The target is a VOC domain-containing protein: MKPALFEHVNVTVSDPKKTAAMLVDLFGWHVRWEGPAKYDGYTVHVGTDDEYIALYALPKQDRMDEESYYRTGAVNHFGILVEDLDAAEQRILKSGLKTHSHQTYDPGSRFYFHDHDGIEWEIVSYV

The starting minibinder is: GSEIIEVSSAAEMRAAVRAAKDPQQKFRLNGQLYTRLSNNAVFFYDANGDLDELDLDSEEFDAL

Folding the sequences together gives this model.
Amino acid sequence: MKPALFEHVNVTVSDPKKTAAMLVDLFGWHVRWEGPAKYDGYTVHVGTDDEYIALYALPKQDRMDEESYYRTGAVNHFGILVEDLDAAEQRILKSGLKTHSHQTYDPGSRFYFHDHDGIEWEIVSYV
Amino acid sequence: GSEIIEVSSAAEMRAAVRAAKDPQQKFRLNGQLYTRLSNNAVFFYDANGDLDELDLDSEEFDAL
Repeated sequence: MKPALFEHVNVTVSDPKKTAAMLVDLFGWHVRWEGPAKYDGYTVHVGTDDEYIALYALPKQDRMDEESYYRTGAVNHFGILVEDLDAAEQRILKSGLKTHSHQTYDPGSRFYFHDHDGIEWEIVSYV
Repeated sequence: GSEIIEVSSAAEMRAAVRAAKDPQQKFRLNGQLYTRLSNNAVFFYDANGDLDELDLDSEEFDAL
């Protein structure tokens, strides 16, 4: 049996276009599709030709009020593979974001940042 | 590959964004650099260095 592929995730954000712009700028992704969504919402699909994140917002939504690690079903971070970890970090720092939790252990190196919605991103390289 | 398209008005930029083949085409209007996000928006860094975006059909965009 051929394995199924992880194709996308749907994530509630405060402003789909703002998060999409960040991901395009930092990761070299592109907008695949955008438009009105259920319940008077809006969605932007941003990623590569093969995988994407569906960014979704209603006209009003609440920020998660507790750490994700204490909530069953919450996502703690998204892992993003890059070839050049230092170059990725410099792009993130130049955009005004802060990085933290740098770790190197076998295999690989990584660091993390939180975006404007408090979503945690893990940037990892195995080279 | 690093071409920046100089435009002279919001209307010219809207048309150029929607005609662009490069998904991240860059434009300059009145000294400010803009990058294509989609056929509906551009993004830019403001005077404070913060990333922001503009809907091509918004009043804010028309006022550029």

Every structure and binding effect described here is a computer prediction, not a measurement.

## Polar at 43, small at 51

What does F43Q+L51A do to the starting design? It brings a predicted loss. On neighbouring binder strands, Phe43 rests against target Ala21, Val24 and Asp25, while Leu51 touches target Ala21. The variant cannot be placed reliably, perhaps because both edits strip nonpolar cover from this target helix.

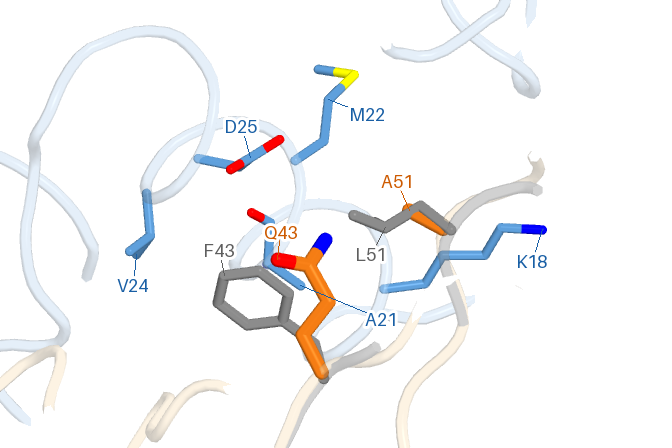
F43Q+L51A overlaid on the parent pose, with old side chains gray, new ones orange and target residues, including Ala21, Val24 and Asp25, blue. Only one of the repeated predictions is pictured each time, with dashes for its possible hydrogen bonds; only those that persist from model to model count as bonds in the text.

## Removing two acids

How does E53Q+D62A fare? It scores above the start and becomes the parent sequence. On the binder's fourth strand, Glu53 sits near the similarly charged target Asp15. Gln53 hydrogen-bonds to that aspartate and touches target Lys18 as well as Lys17. Relief of repulsion is the likely reason, since binder position 62 has no lasting target contact, but neither edit is tested alone.

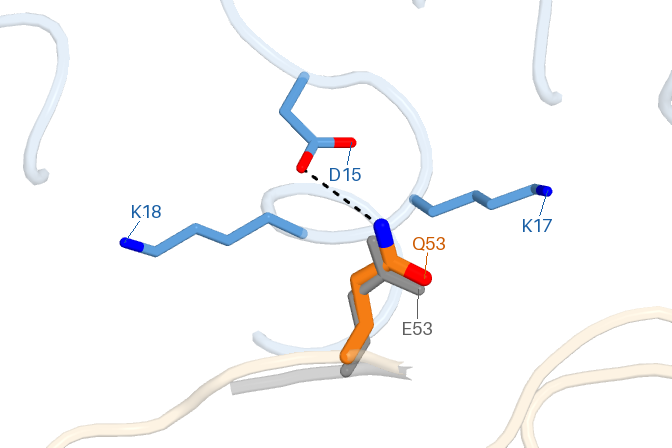
E53Q beside target Asp15, Lys17 and Lys18.

## Shrinking 43 and 51

What follows from F43V+L51S? The variant is far less likely to bind, by the model, and has no dependable pose. Valine and serine are probably too short to cover the surface around target Ala21 as binder Phe43 and Leu51 do.

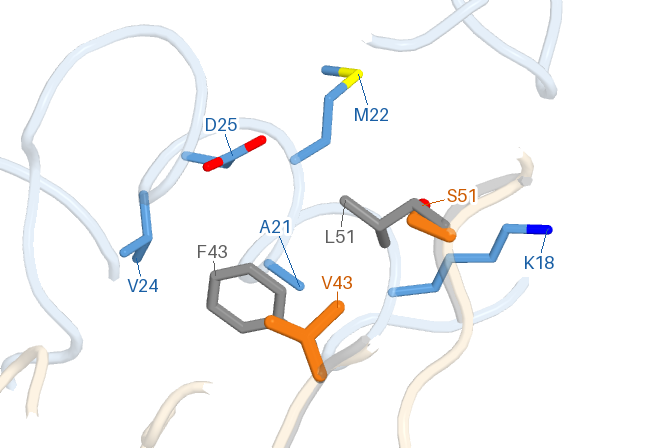
F43V+L51S overlaid on the parent pose near target Ala21, Val24 and Asp25.

## An isomer and a small ring

Where does L37I+Q53H land? It scores about level with the parent sequence, which stays. From the binder's second strand, Leu37 reaches target Lys17, Ala20, Ala21, Val24 and Val31, whereas Ile37 keeps only Ala21. Binder His53 retains the hydrogen bond to target Asp15 and also packs against it, while binder Pro23 and Gln24 pick up target His30 and Gly28. These shifts may cancel out.

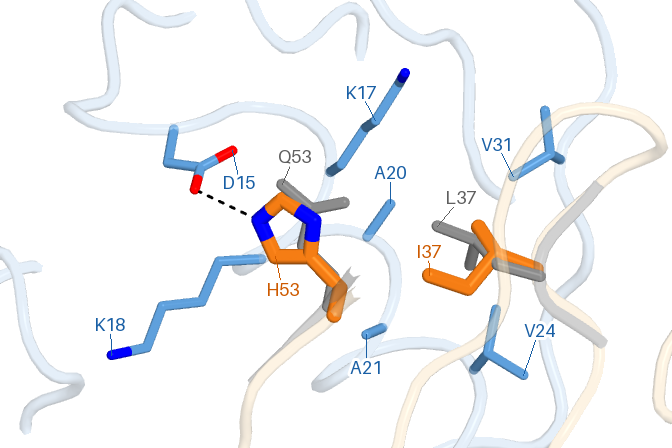
L37I+Q53H with target Asp15, Lys17, Ala21 and Val31.

## Leucine at 43

What about F43L, which keeps the position hydrophobic? The predicted loss is large. The contacts of binder Phe43 with target Ala21, Val24 and Asp25 give way to an uncertain pose. Hydrophobicity alone seems insufficient, so the ring's reach or flat face probably matters.

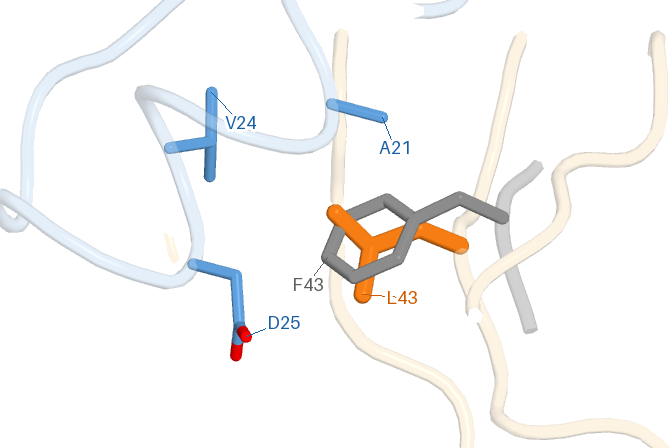
F43L beside target Ala21, Val24 and Asp25.

## Valine in the loop

How does the model respond to Q24V? The variant scores far below the parent sequence. Binder Gln24 touches target Val24 from a loop, and with valine no convincing complex emerges. That modest contact does not explain so large an effect.

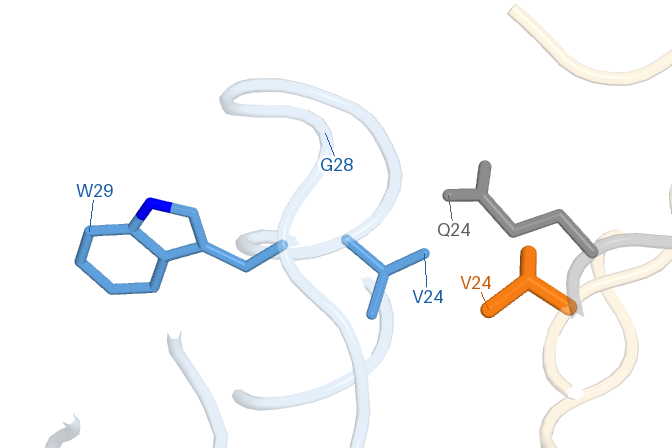
Q24V near target Val24, Gly28 and Trp29.

## Glycine at 37, glutamate at 51

What comes of L37G+L51E? It gives a large predicted loss, with no settled pose. Glycine removes the binder side chain that spans the target helix and the strand bearing Val31, and glutamate puts a charge where binder Leu51 meets nonpolar target Ala21. Either could be responsible.

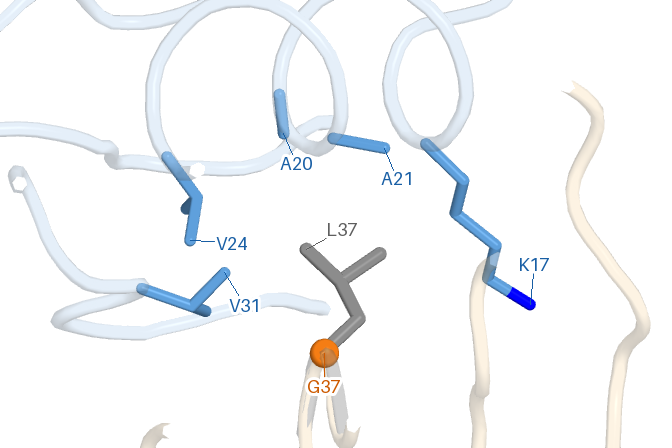
L37G overlaid on the parent pose near target Ala20, Ala21 and Val31.

## Tyrosine at 53

What does Q53Y do alone? It scores far above the parent sequence and replaces it. Binder Tyr53 keeps glutamine's hydrogen bond to target Asp15 and its contacts with Lys17 and Lys18, and adds packing against Asp15. A broad ring with a polar tip plausibly suits an acid beside long lysine side chains. Elsewhere, binder Pro23 meets target His30 and binder Gln24 bonds to the backbone of target Gly28, while binder Leu37 loses target Val24.

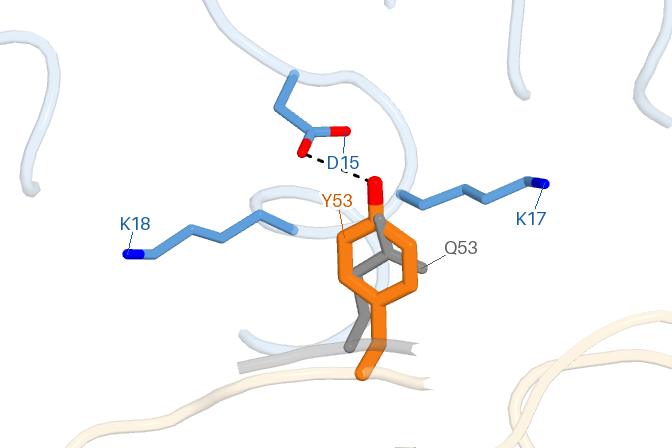
Q53Y beside target Asp15, Lys17 and Lys18.

## Aromatics at 36 and 43

How does R36W+F43Y compare? By the model, it is less likely to bind. Binder Tyr43 gains a hydrogen bond to target Asp25 but loses target Val24, and the binder loop at 23 and 24 sheds contacts too. Neither residue at binder position 36 steadily touches the target. The new bond may not repay the lost packing, though the edits are not separated.

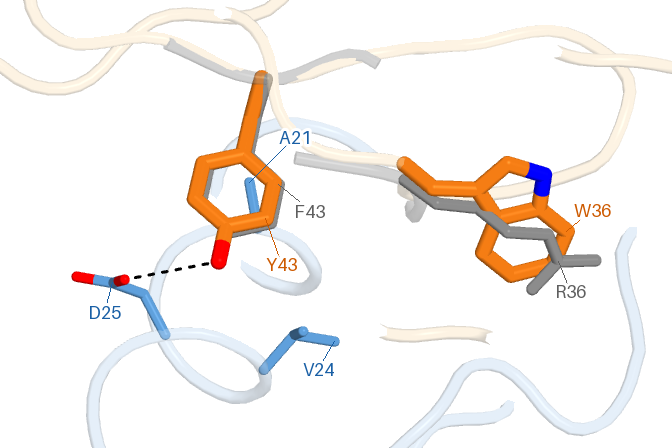
R36W+F43Y with target Ala21, Val24 and Asp25.

## Arginine at 24, tryptophan at 53

What happens with Q24R+Y53W? The result is a predicted gain, and both edits enter the parent sequence. Binder Trp53 keeps tyrosine's contacts, including the hydrogen bond to target Asp15. Binder Arg24 still touches target Val24 and Gly28 but lacks glutamine's bonds to the backbone of Gly28 and Trp29. Target Lys17 trades a salt bridge with binder Asp55 for contact with binder Ala41. The larger ring may help, but the credit cannot be divided.

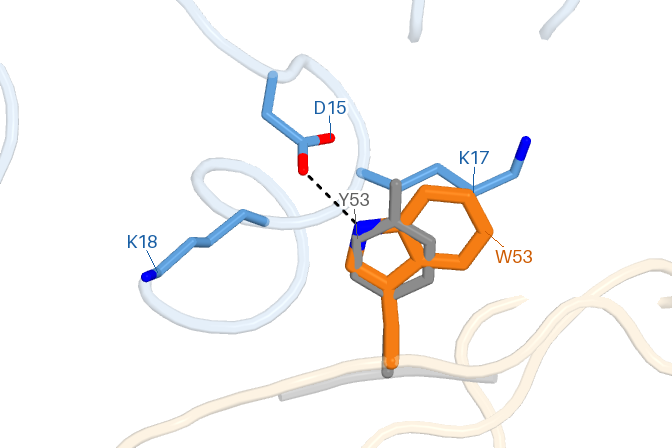
Y53W beside target Asp15, Lys17 and Lys18.

## Methionine at 37, tryptophan at 45

Where does L37M+Y45W fall? It scores far below the parent sequence, and its placement is unclear. Binder Tyr45 hydrogen-bonds to target Asp25 and touches target Ser95, an arrangement that bulkier tryptophan may not reproduce. Flexible methionine may also fit poorly where binder Leu37 lies.

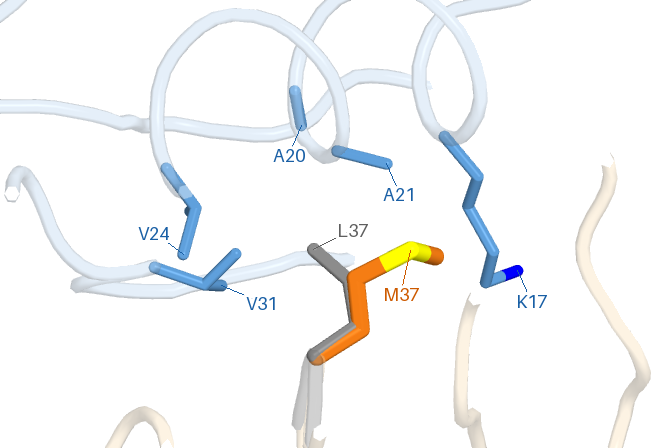
L37M overlaid on the parent pose near target Lys17, Ala21 and Val31.

## Aspartate at 37, leucine at 43

What is the effect of L37D+F43L? Binding becomes far less likely, by the model, and no reliable pose is found. F43L was already costly alone in an earlier parent sequence. Aspartate probably adds a penalty by bringing charge toward nonpolar target Ala20, Ala21 and Val31.

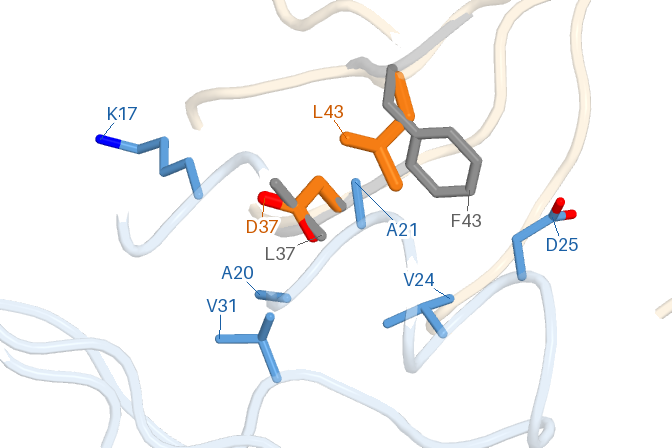
L37D+F43L overlaid on the parent pose near target Ala21, Val24 and Val31.

## Alanine in the loop

And P23A? The prediction is essentially unchanged, so the parent sequence keeps proline. Binder Ala23 touches target His30 as Pro23 does, suggesting that this contact does not need proline's rigid ring.

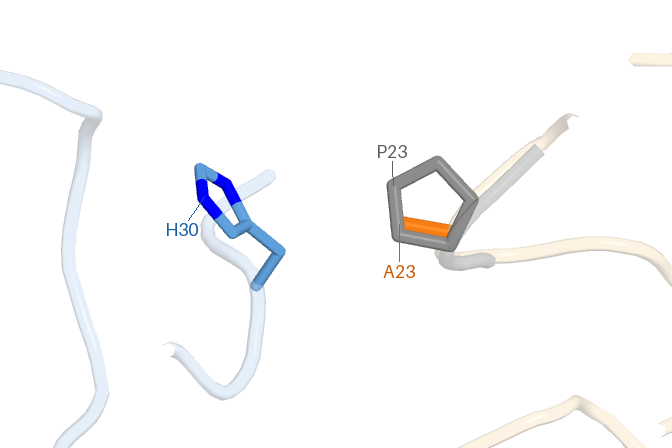
P23A beside target His30.

## Neighbours on the second strand

How does L37V+S38N turn out? The predicted loss is large, and the complex is poorly defined. Valine has less reach than leucine, while asparagine may crowd the spot where small binder Ser38 touches target Val31 and hydrogen-bonds to target Glu34. Their separate effects are unknown.

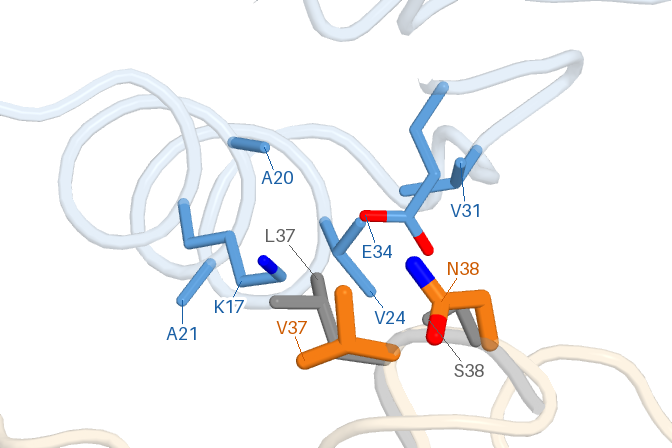
L37V+S38N overlaid on the parent pose near target Ala21, Val31 and Glu34.

## Alanine at 37, glutamine at 40

What does L37A+N40Q bring? This variant scores far below the parent sequence and lacks a trustworthy pose. Alanine probably leaves much of the space of binder Leu37 empty. Lengthening the binder's loop residue Asn40 could also upset its hydrogen bond to target Glu34.

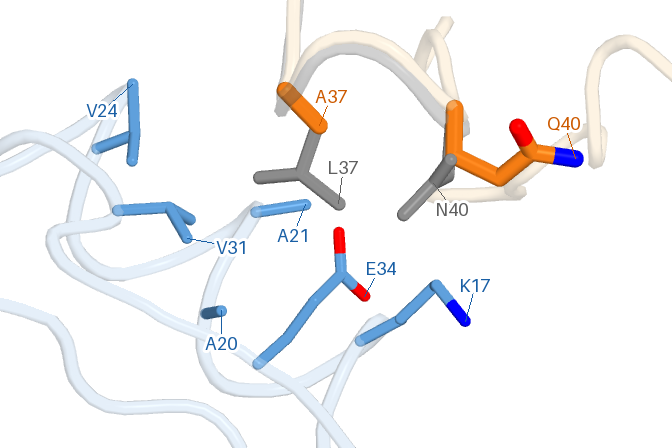
L37A+N40Q overlaid on the parent pose near target Ala21, Val31 and Glu34.

## Histidine at 51, lysine at 53

How does L51H+W53K perform? It is far less likely to bind, by the model, which cannot position it with confidence. Lysine might pair with target Asp15, but it would also face the positive target Lys17 and Lys18 without tryptophan's broad surface. Histidine adds polarity where binder Leu51 touches target Ala21 and Met22. Both edits may contribute.

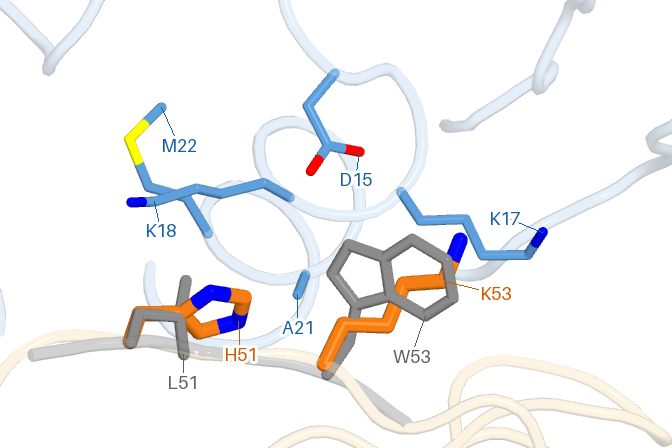
L51H+W53K overlaid on the parent pose near target Asp15, Lys18 and Met22.

## Phenylalanine at 53

What changes with W53F? The variant scores below the parent sequence. Binder Phe53 still lies against target Asp15, Lys17 and Lys18 but cannot hydrogen-bond to Asp15. Target Lys17 regains its salt bridge with binder Asp55 and leaves binder Ala41. This single edit suggests that the ring does better when it carries a hydrogen-bond donor.

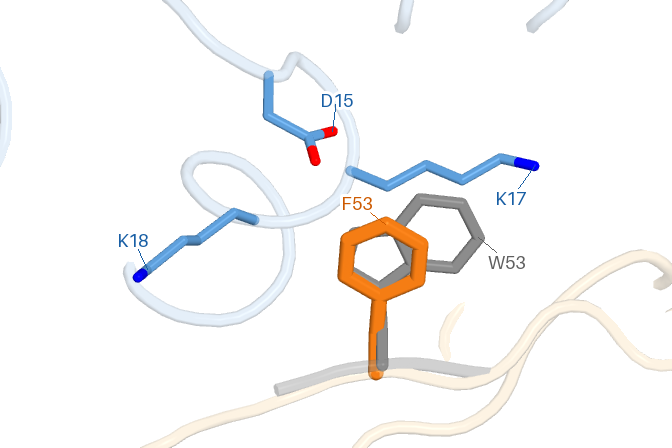
W53F beside target Asp15, Lys17 and Lys18.

## Valine at 51, tyrosine at 53

What does the model make of L51V+W53Y? It predicts a loss. Binder Val51 still touches target Ala21 and Met22 and adds a backbone hydrogen bond to target Lys18, while binder Tyr53 keeps the bond to target Asp15. Target Lys17 again switches from binder Ala41 to Asp55. Both side chains are smaller, but the contacts offer no clear explanation.

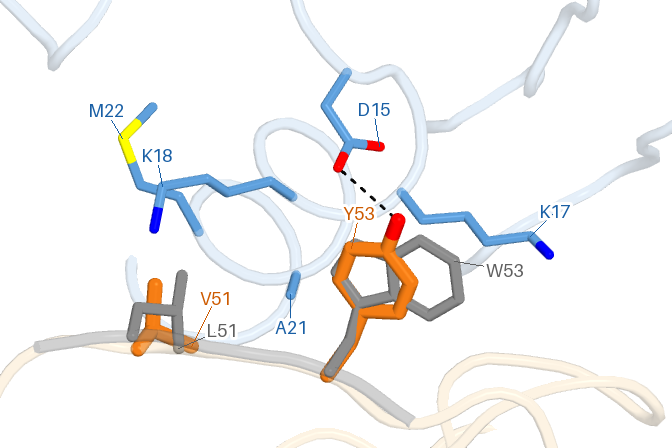
L51V+W53Y with target Asp15, Lys18, Ala21 and Met22.

## What the predictions favor

The best design carries Q24R+E53W+D62A and is far more likely to bind than the start, by the model, with a confidently predicted interface: GSEIIEVSSAAEMRAAVRAAKDPRQKFRLNGQLYTRLSNNAVFFYDANGDLDWLDLDSEEFAAL

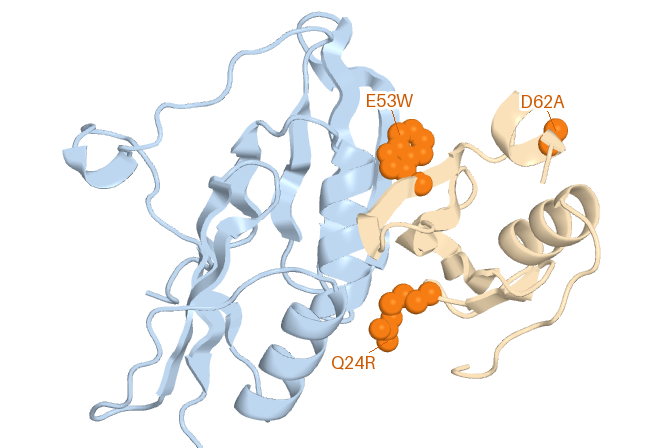
The whole final complex, with the target pale blue, the binder pale orange and side chains that differ from the start as orange spheres.

The predictions favor nonpolar cover for the target helix around Ala21, supplied by binder Leu37, Phe43 and Leu51. The evidence is clearest for phenylalanine at 43, since positions 37 and 51 change only alongside other edits. At binder position 53, they favor a large aromatic donor, tryptophan or tyrosine, that bonds to target Asp15 while lying against target Lys17 and Lys18.

Around this core, the best design keeps hydrogen bonds from binder Tyr45 to target Asp25 and from binder Ser38 and Asn40 to target Glu34. The binder loop accepts proline or alanine at 23 and long, polar glutamine or arginine at 24. The predictions argue against valine at 24, leucine or smaller residues at 43 and, less directly, charge at 53 or small or charged side chains at 37 and 51.